Interviewer: The target is an SRPBCC family protein from Rhodobacterales: MSDRPVILSTHLSAPPEEVWALLMRPATLEHVAAPLLRFRPEGPPLPERWQEGAWRVRLRGPLGLPLGWQEIRVSFPEAPPPMRRLRDAGRGALARRWDHVIEIAPEGAGTRYTDRVTVEAGWLTPAIRLFARIFYAHRQRRWRRLLSRETRRRDRDAPPPA

The starting design is an 89-residue minibinder: MKVYEVELPDGRVVKVYKDKFGLIRFKVGNKYFLIDEGKLELSANAAEQLAKAADSEKEIEIEFADGSKYYAKVSRYGKNRYYVEVRKK

Predicted starting complex, target first:
Amino acid sequence: MSDRPVILSTHLSAPPEEVWALLMRPATLEHVAAPLLRFRPEGPPLPERWQEGAWRVRLRGPLGLPLGWQEIRVSFPEAPPPMRRLRDAGRGALARRWDHVIEIAPEGAGTRYTDRVTVEAGWLTPAIRLFARIFYAHRQRRWRRLLSRETRRRDRDAPPPA
Amino acid sequence: MKVYEVELPDGRVVKVYKDKFGLIRFKVGNKYFLIDEGKLELSANAAEQLAKAADSEKEIEIEFADGSKYYAKVSRYGKNRYYVEVRKK
Repeated sequence: MSDRPVILSTHLSAPPEEVWALLMRPATLEHVAAPLLRFRPEGPPLPERWQEGAWRVRLRGPLGLPLGWQEIRVSFPEAPPPMRRLRDAGRGALARRWDHVIEIAPEGAGTRYTDRVTVEAGWLTPAIRLFARIFYAHRQRRWRRLLSRETRRRDRDAPPPA
Repeated sequence: MKVYEVELPDGRVVKVYKDKFGLIRFKVGNKYFLIDEGKLELSANAAEQLAKAADSEKEIEIEFADGSKYYAKVSRYGKNRYYVEVRKK
């Protein structure tokens, strides 16, 4: 096997249950992926909450650059407690395999969040791996910002609404 | 973000928040709840049932505002913070 995964990890400043609840929303995917990737469903719309299944989308890059079709194929692999996993066994025009596993686990008062992705795109694999590393670093930065805003809202008042 | 109110049988008014990601949040007394289901509107009875069951490890049946019934599993994840997973009956 020659497809070494791209692995990035970060600390998120919310408990794993709150991170998991957000992660289960396709709206969160759209938020953290923008503007590097945007998703337009083809056929059934994305669910409000992820479930096992597959969805077809069209990808758009920066400035609206069309990047072709992508299949999002969601599952929830069993993980050693207290870890939780969400897998997208993806594929599309950019890569015949874009297999992405998100792992979360408790870390202090917050969460250790890891993106683990395996890419197969033939001779383009090294370039696509570099893009994946940039993309998931961007997503993790957006996650950190999202949860920092939530933390500030909680600190200003009695328990915050959002 | 959507905000609405429900009135508990004891007269207390509970503000319910639904964020842009579809998560439902509310507070009863000092107990804070996060519900992992974005399509539903919380009823007063469901809010009261969740508050009563917060420290139990048992799955309970709740009814949302539209009359639909779900099994709810409540888990404590912090001081006075509770996570609610629901599945349709």

Where do they meet?

Designer: Every structure and binding outcome here is computed rather than measured. The site is mostly helical. Binder Phe21 and Leu23 cover a largely nonpolar patch around target Leu22. Nearby, the target presents acidic Glu17, Glu18 and Glu48, and basic Arg25, Arg49 and Arg154.

Interviewer: What happens with M1F and Y17V?

Designer: The pair is predicted to be harmless, with no gain. Neither loop position 1 nor position 17 on strand 2 keeps steady contact with the target, before or after. The start remains our working design, which changes only when a variant improves on it.

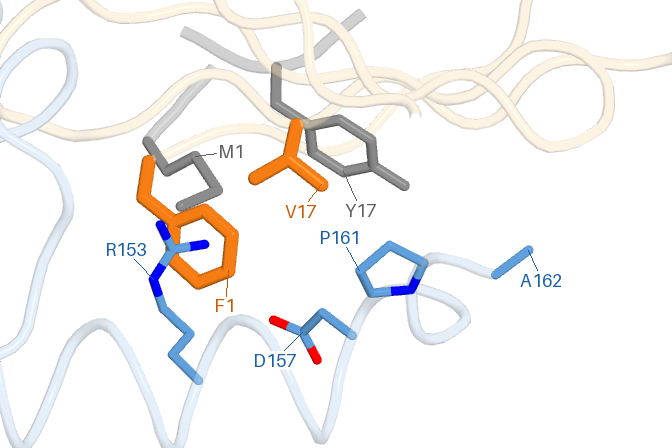
M1F and Y17V with target Arg153, Asp157, Pro161 and Ala162, showing old side chains in gray, new ones in orange and target residues in blue. Each close-up shows one of several predicted models, with close polar atoms joined by dashes; the text counts only contacts that most of the models share.

Interviewer: And L23H, on strand 3?

Designer: That variant is less likely to bind, by the model. Leu23 rests against target Ala21 and Leu22, and with histidine the binder has no reliable placement. A polar ring probably suits those nonpolar neighbors poorly.

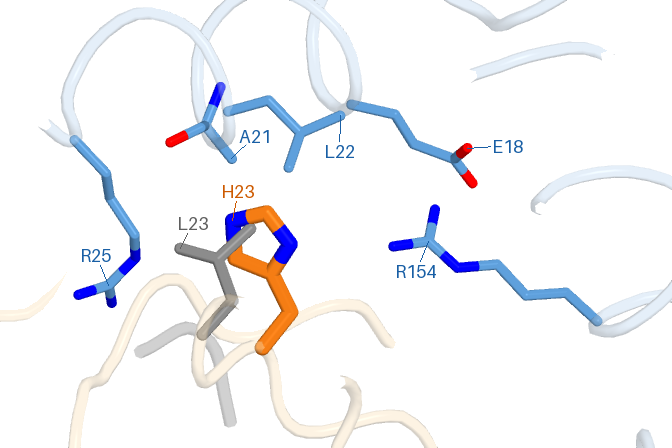
L23H with target Glu18, Ala21, Leu22 and Arg25.

Interviewer: What about G38Q with Y77H?

Designer: Predicted binding is about unchanged. Loop position 38 only grazes the target either way. On strand 6, Tyr77 contacts target Pro15 and Glu17 and hydrogen-bonds to Glu18, whereas histidine keeps Glu17 and bonds to target Arg84. The binder shifts, gaining a salt bridge to Glu18 while its Phe21 trades some contacts for others. Gains and losses may cancel.

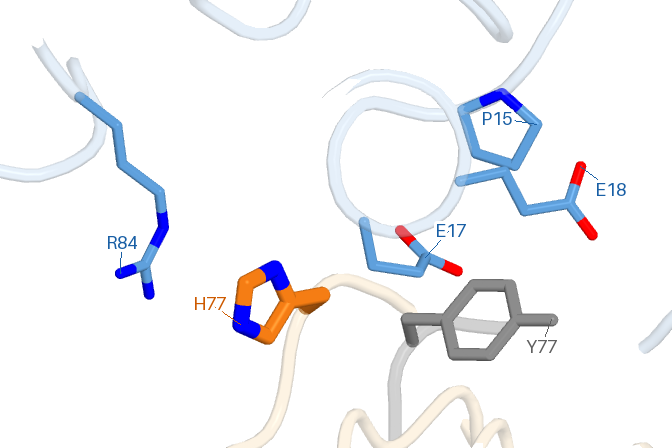
Y77H with target Pro15, Glu17, Glu18 and Arg84.

Interviewer: How do L34Q and E85Q fare?

Designer: Together they are predicted to be harmful. Leu34, on strand 4, lies against target Glu18, while Glu85, on strand 7, scarcely reaches target Arg84. The variant's placement is uncertain. Lost leucine packing is a plausible cause, but neither mutation is isolated.

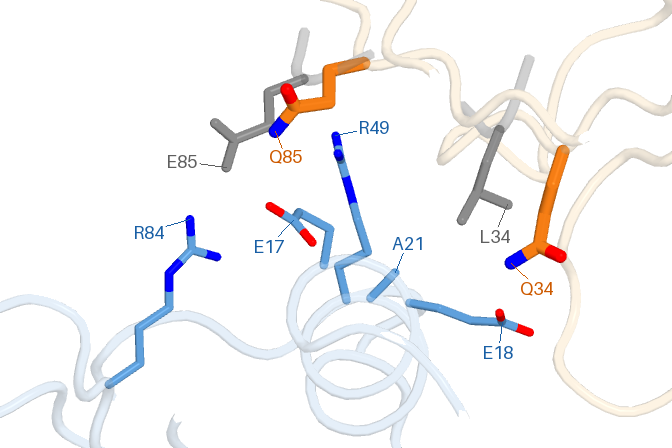
L34Q and E85Q with target Glu18, Ala21 and Arg84.

Interviewer: And F21Y with L23A?

Designer: By the model, binding becomes less likely. Phe21 reaches from a loop to target Leu22, Ala27, Thr28, His31 and Leu146, beside the surface Leu23 covers. No dependable pose emerges. The added hydroxyl, the shortened side chain or both could spoil that fit.

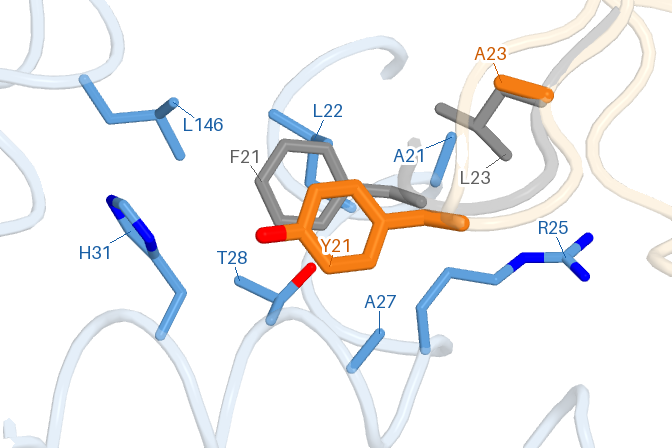
F21Y and L23A laid onto the earlier design's pose, with target Ala21, Leu22, His31 and Leu146.

Interviewer: What does K27Y do on strand 3?

Designer: It is predicted to be helpful, and joins the working design. Lysine touches only target Pro159, while tyrosine also lies against Arg154, Asp157 and Ala158. Its broad, uncharged ring probably suits this stretch better. The pose shifts too: binder Met1 and Tyr17 meet target Arg153, binder Lys20 hydrogen-bonds to His31, and binder Tyr83 leaves Glu17.

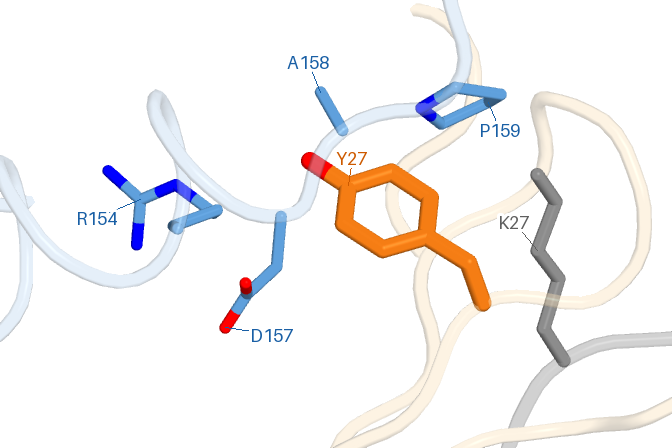
K27Y with target Arg154, Asp157, Ala158 and Pro159.

Interviewer: What about F21K and K39R?

Designer: This variant is far less likely to bind, by the model, and cannot be placed reliably. Phe21 fills the nonpolar patch, and loop residue Lys39 forms a salt bridge with target Glu48. Arginine preserves that charge, so burying lysine at 21 is the likelier problem, though unproven.

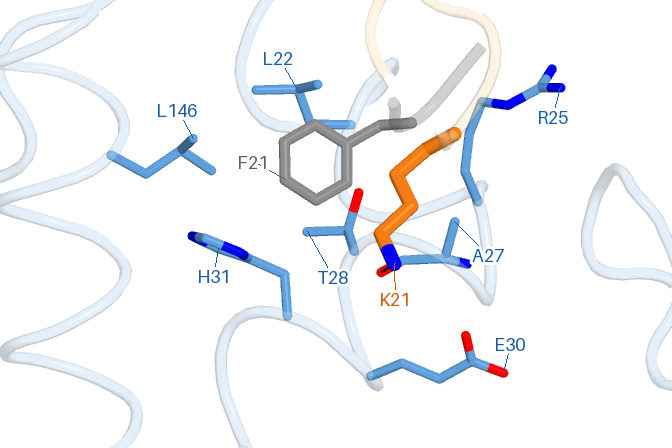
F21K with target Leu22, Ala27, Thr28, His31 and Leu146.

Interviewer: And G38D?

Designer: The mutation is predicted to be harmful. Glycine just brushes target Arg25. Aspartate forms a salt bridge with it but also approaches target Glu48. Since neutral glutamine is tolerated here in the earlier pair, repulsion may outweigh the new attraction.

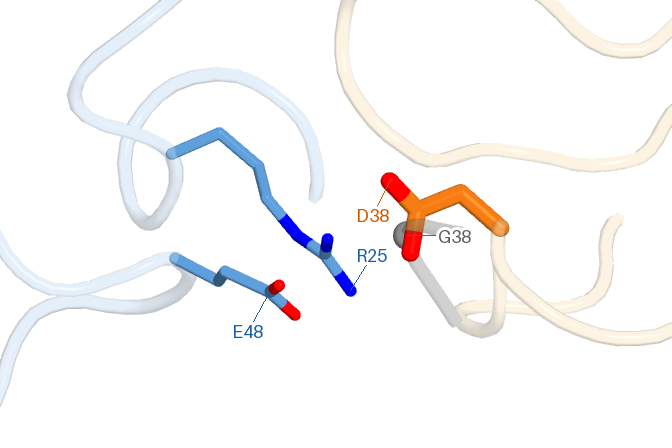
G38D with target Arg25 and Glu48.

Interviewer: How does F21A fare?

Designer: It is predicted to be very harmful, leaving no trustworthy pose. This isolates the importance of Phe21: a methyl group presumably cannot span the patch from target Leu22 to Leu146 as the ring does.

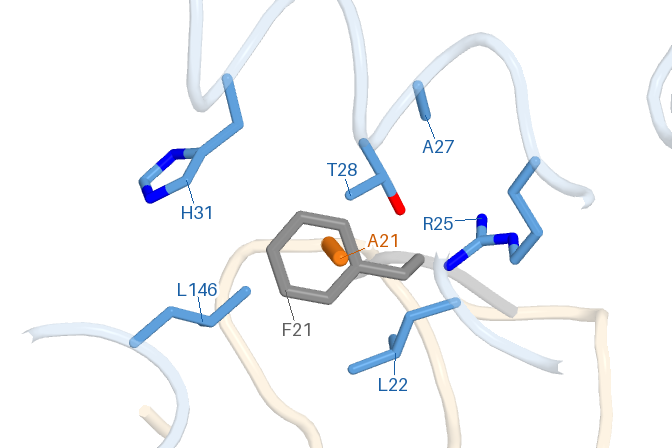
F21A with target Leu22, Ala27, Thr28, His31 and Leu146.

Interviewer: What about the loop mutations K20E and E37A?

Designer: Binding is much less likely, by the model. Lys20 hydrogen-bonds to target His31, and Glu37 sits near the like-charged target Glu48. Any relief of that repulsion seems insufficient, but without a credible pose the contacts cannot tell us which mutation does the damage.

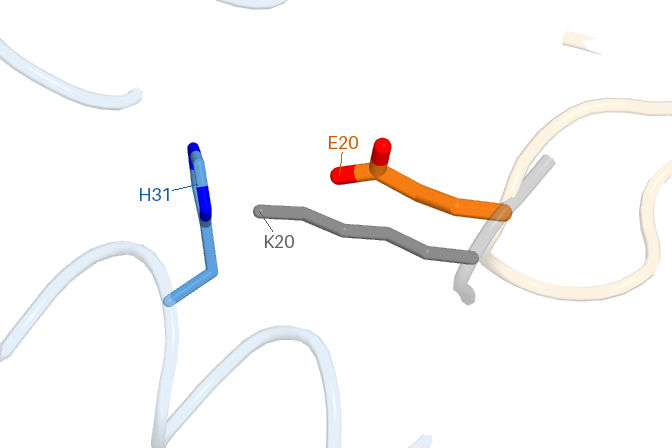
K20E with target His31.

Interviewer: And L34N with Y83W?

Designer: That combination is predicted to be very harmful, and its placement is unresolved. Leu34 leans on target Glu18, while Tyr83, on strand 7, only skims target Ala21 and Arg49. A polar replacement for Leu34 again accompanies a loss, although the bulky tryptophan could contribute.

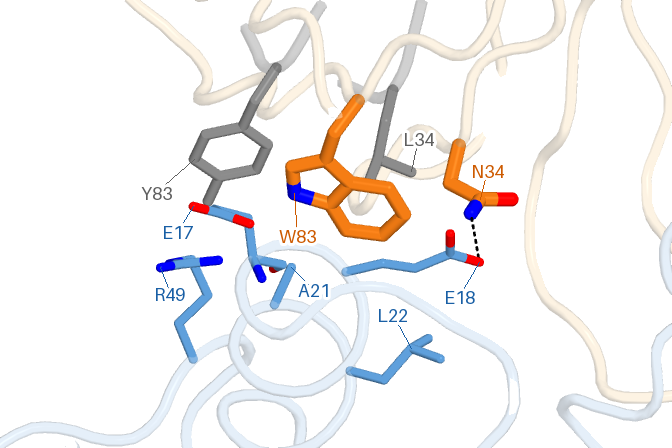
L34N and Y83W with target Glu17, Glu18, Ala21 and Arg49.

Interviewer: What happens with F21Y and D36E?

Designer: The model makes this variant far less likely to bind, with no settled pose. Loop residue Asp36 forms salt bridges with target Arg25 and Arg49, plus a backbone hydrogen bond to that Arg25. Glutamate keeps the charge but may overreach, and tyrosine again brings a hydroxyl to Phe21's patch. Either could be responsible.

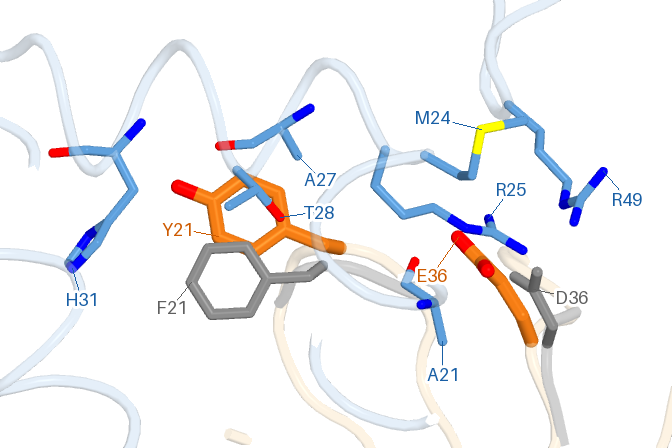
F21Y and D36E laid onto the earlier design's pose, with target Arg25, Thr28, His31 and Arg49.

Interviewer: And K39Y with Y77R?

Designer: These are predicted to be strongly harmful together. They remove the charge that pairs with target Glu48 and the ring that covers target Pro15, Glu17 and Glu18. Both losses may matter, but the new pose is too uncertain to interpret.

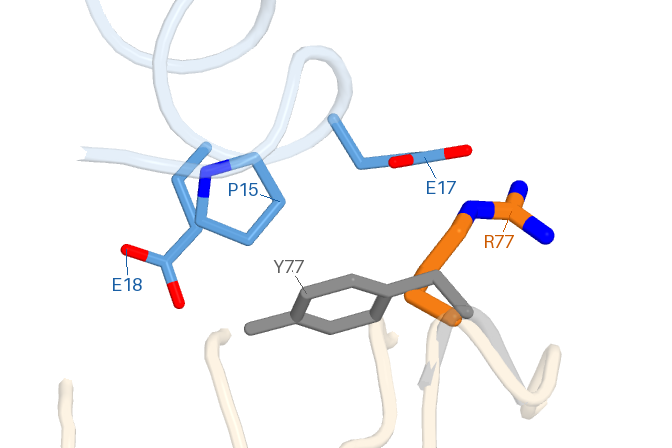
Y77R laid onto the earlier design's pose, with target Pro15, Glu17 and Glu18.

Interviewer: How about Y83K and E85D?

Designer: This variant is far more likely to bind, by the model, and becomes the working design. Where Tyr83 hardly meets the target, lysine lies against Glu17 and forms a salt bridge with it. Position 85 has no lasting contact either way. The new charge pair is the likely explanation, although the mutations are not separated.

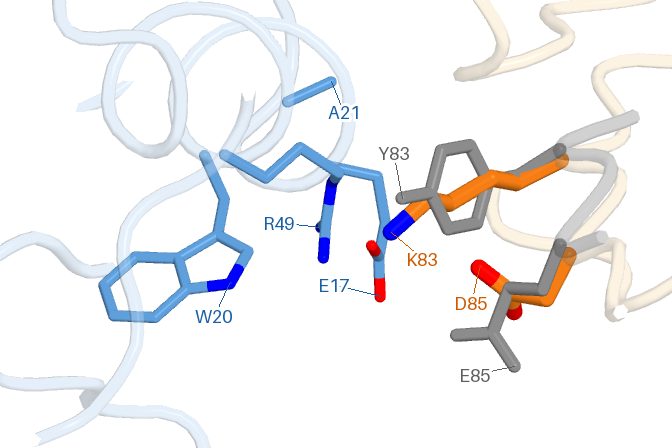
Y83K and E85D with target Glu17, Trp20, Ala21 and Arg49.

Interviewer: What does D66N do?

Designer: It is predicted to be harmless but no better, so it is not kept. Neither side chain at this loop position makes steady contact with the target.

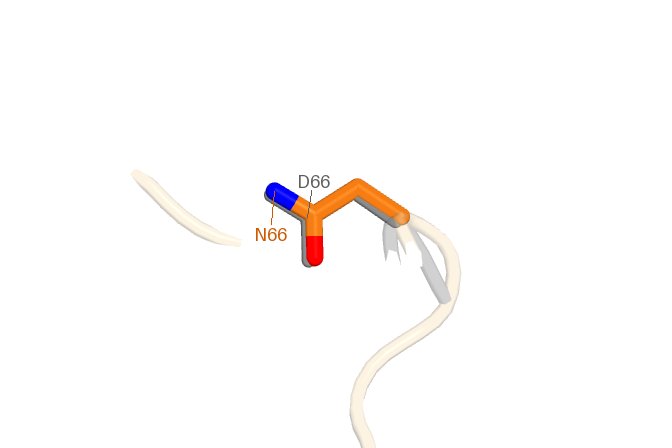
D66N, with no target residue close enough to draw.

Interviewer: And E37A alone?

Designer: By the model, it is much less likely to bind. Glu37 only brushes target Arg25, and alanine has no steady contact, which hardly explains so large an effect. Elsewhere, binder Asp36 loses its backbone hydrogen bond to target Arg25. The binder's own Arg25 loses its salt bridge to Glu18, though also its proximity to Arg154. Glu37 may help shape its loop, and its removal could have contributed to the earlier result with K20E.

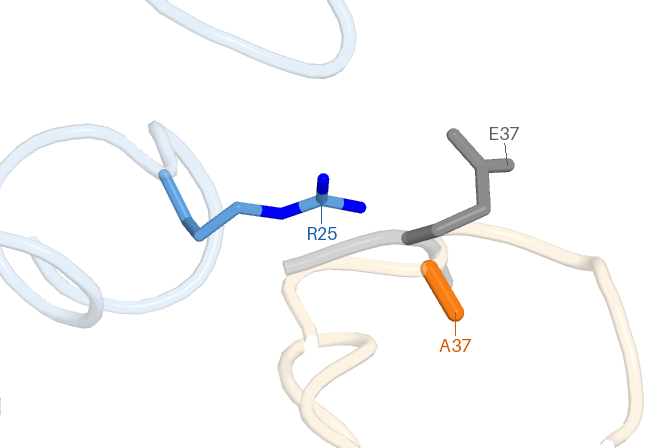
E37A with target Arg25.

Interviewer: What about M1L with Y77N?

Designer: The pair is predicted to be very harmful. Position 1 touches target Arg153 either way. Asparagine at 77, however, scarcely reaches target Glu17, giving up tyrosine's packing and its hydrogen bond to Glu18. Binder Asp36 also trades packing against Arg49 for Ala21. The missing ring is the likelier cause.

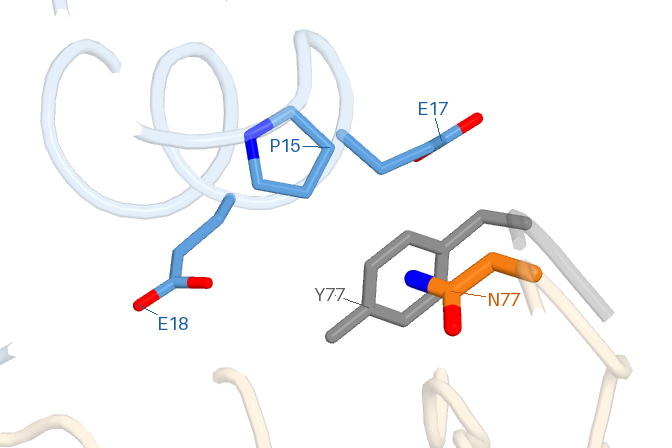
Y77N with target Pro15, Glu17 and Glu18.

Interviewer: And Y17R with K20Q?

Designer: Together they are predicted to be helpful, and both are kept. Arginine preserves tyrosine's packing against target Arg153 and Asp157, and replaces a hydrogen bond to Asp157 with a salt bridge. Gln20 hydrogen-bonds to target His31, which Lys20 by now only rests against. These gains apparently outweigh placing binder Arg17 near target Arg153 and Arg156, and binder Glu37 near Glu48. Neither mutation can take sole credit.

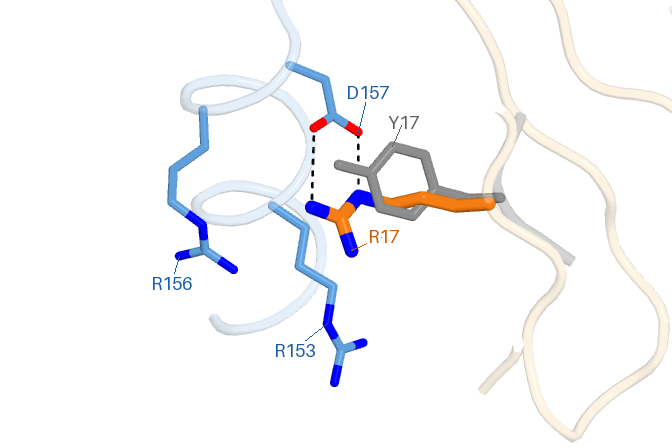
Y17R with target Arg153, Arg156 and Asp157.

Interviewer: Which design comes out best overall?

Designer: The one carrying Y17R, K20Q, K27Y, Y83K and E85D. By the model, it is far more likely to bind than the start, and its interface is confidently predicted.

Its sequence is: MKVYEVELPDGRVVKVRKDQFGLIRFYVGNKYFLIDEGKLELSANAAEQLAKAADSEKEIEIEFADGSKYYAKVSRYGKNRYKVDVRKK

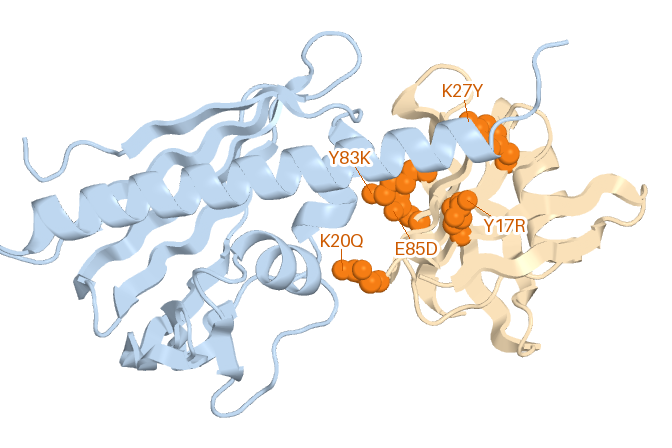
The final complex, with the target pale blue, the binder pale orange and side chains that differ from the start as orange spheres.

Interviewer: So what does this target want from a binder?

Designer: The predictions favor a nonpolar center, with binder Phe21 and Leu23 covering the patch around target Leu22. They also favor aromatic rings on its flanks: Tyr27 against target Arg154 and Asp157 through Pro159, and Tyr77 over Pro15, Glu17 and Glu18. Histidine at 77 is tolerated in one pair.

Around these, the favored design matches polar partners. Binder Asp36 meets target Arg25 and Arg49, while binder Lys39, Lys83 and Arg17 meet target Glu48, Glu17 and Asp157, respectively. Binder Gln20 bonds to His31, and Leu34 adds packing against Glu18. The evidence for these positions comes from paired mutations, so it is less direct.

The predictions argue against shrinking Phe21, putting histidine at 23 or aspartate at 38, and trimming Glu37 to alanine despite its sparse contacts. More tentatively, they disfavor polar replacements at 21 or 34 and losing the ring at 77.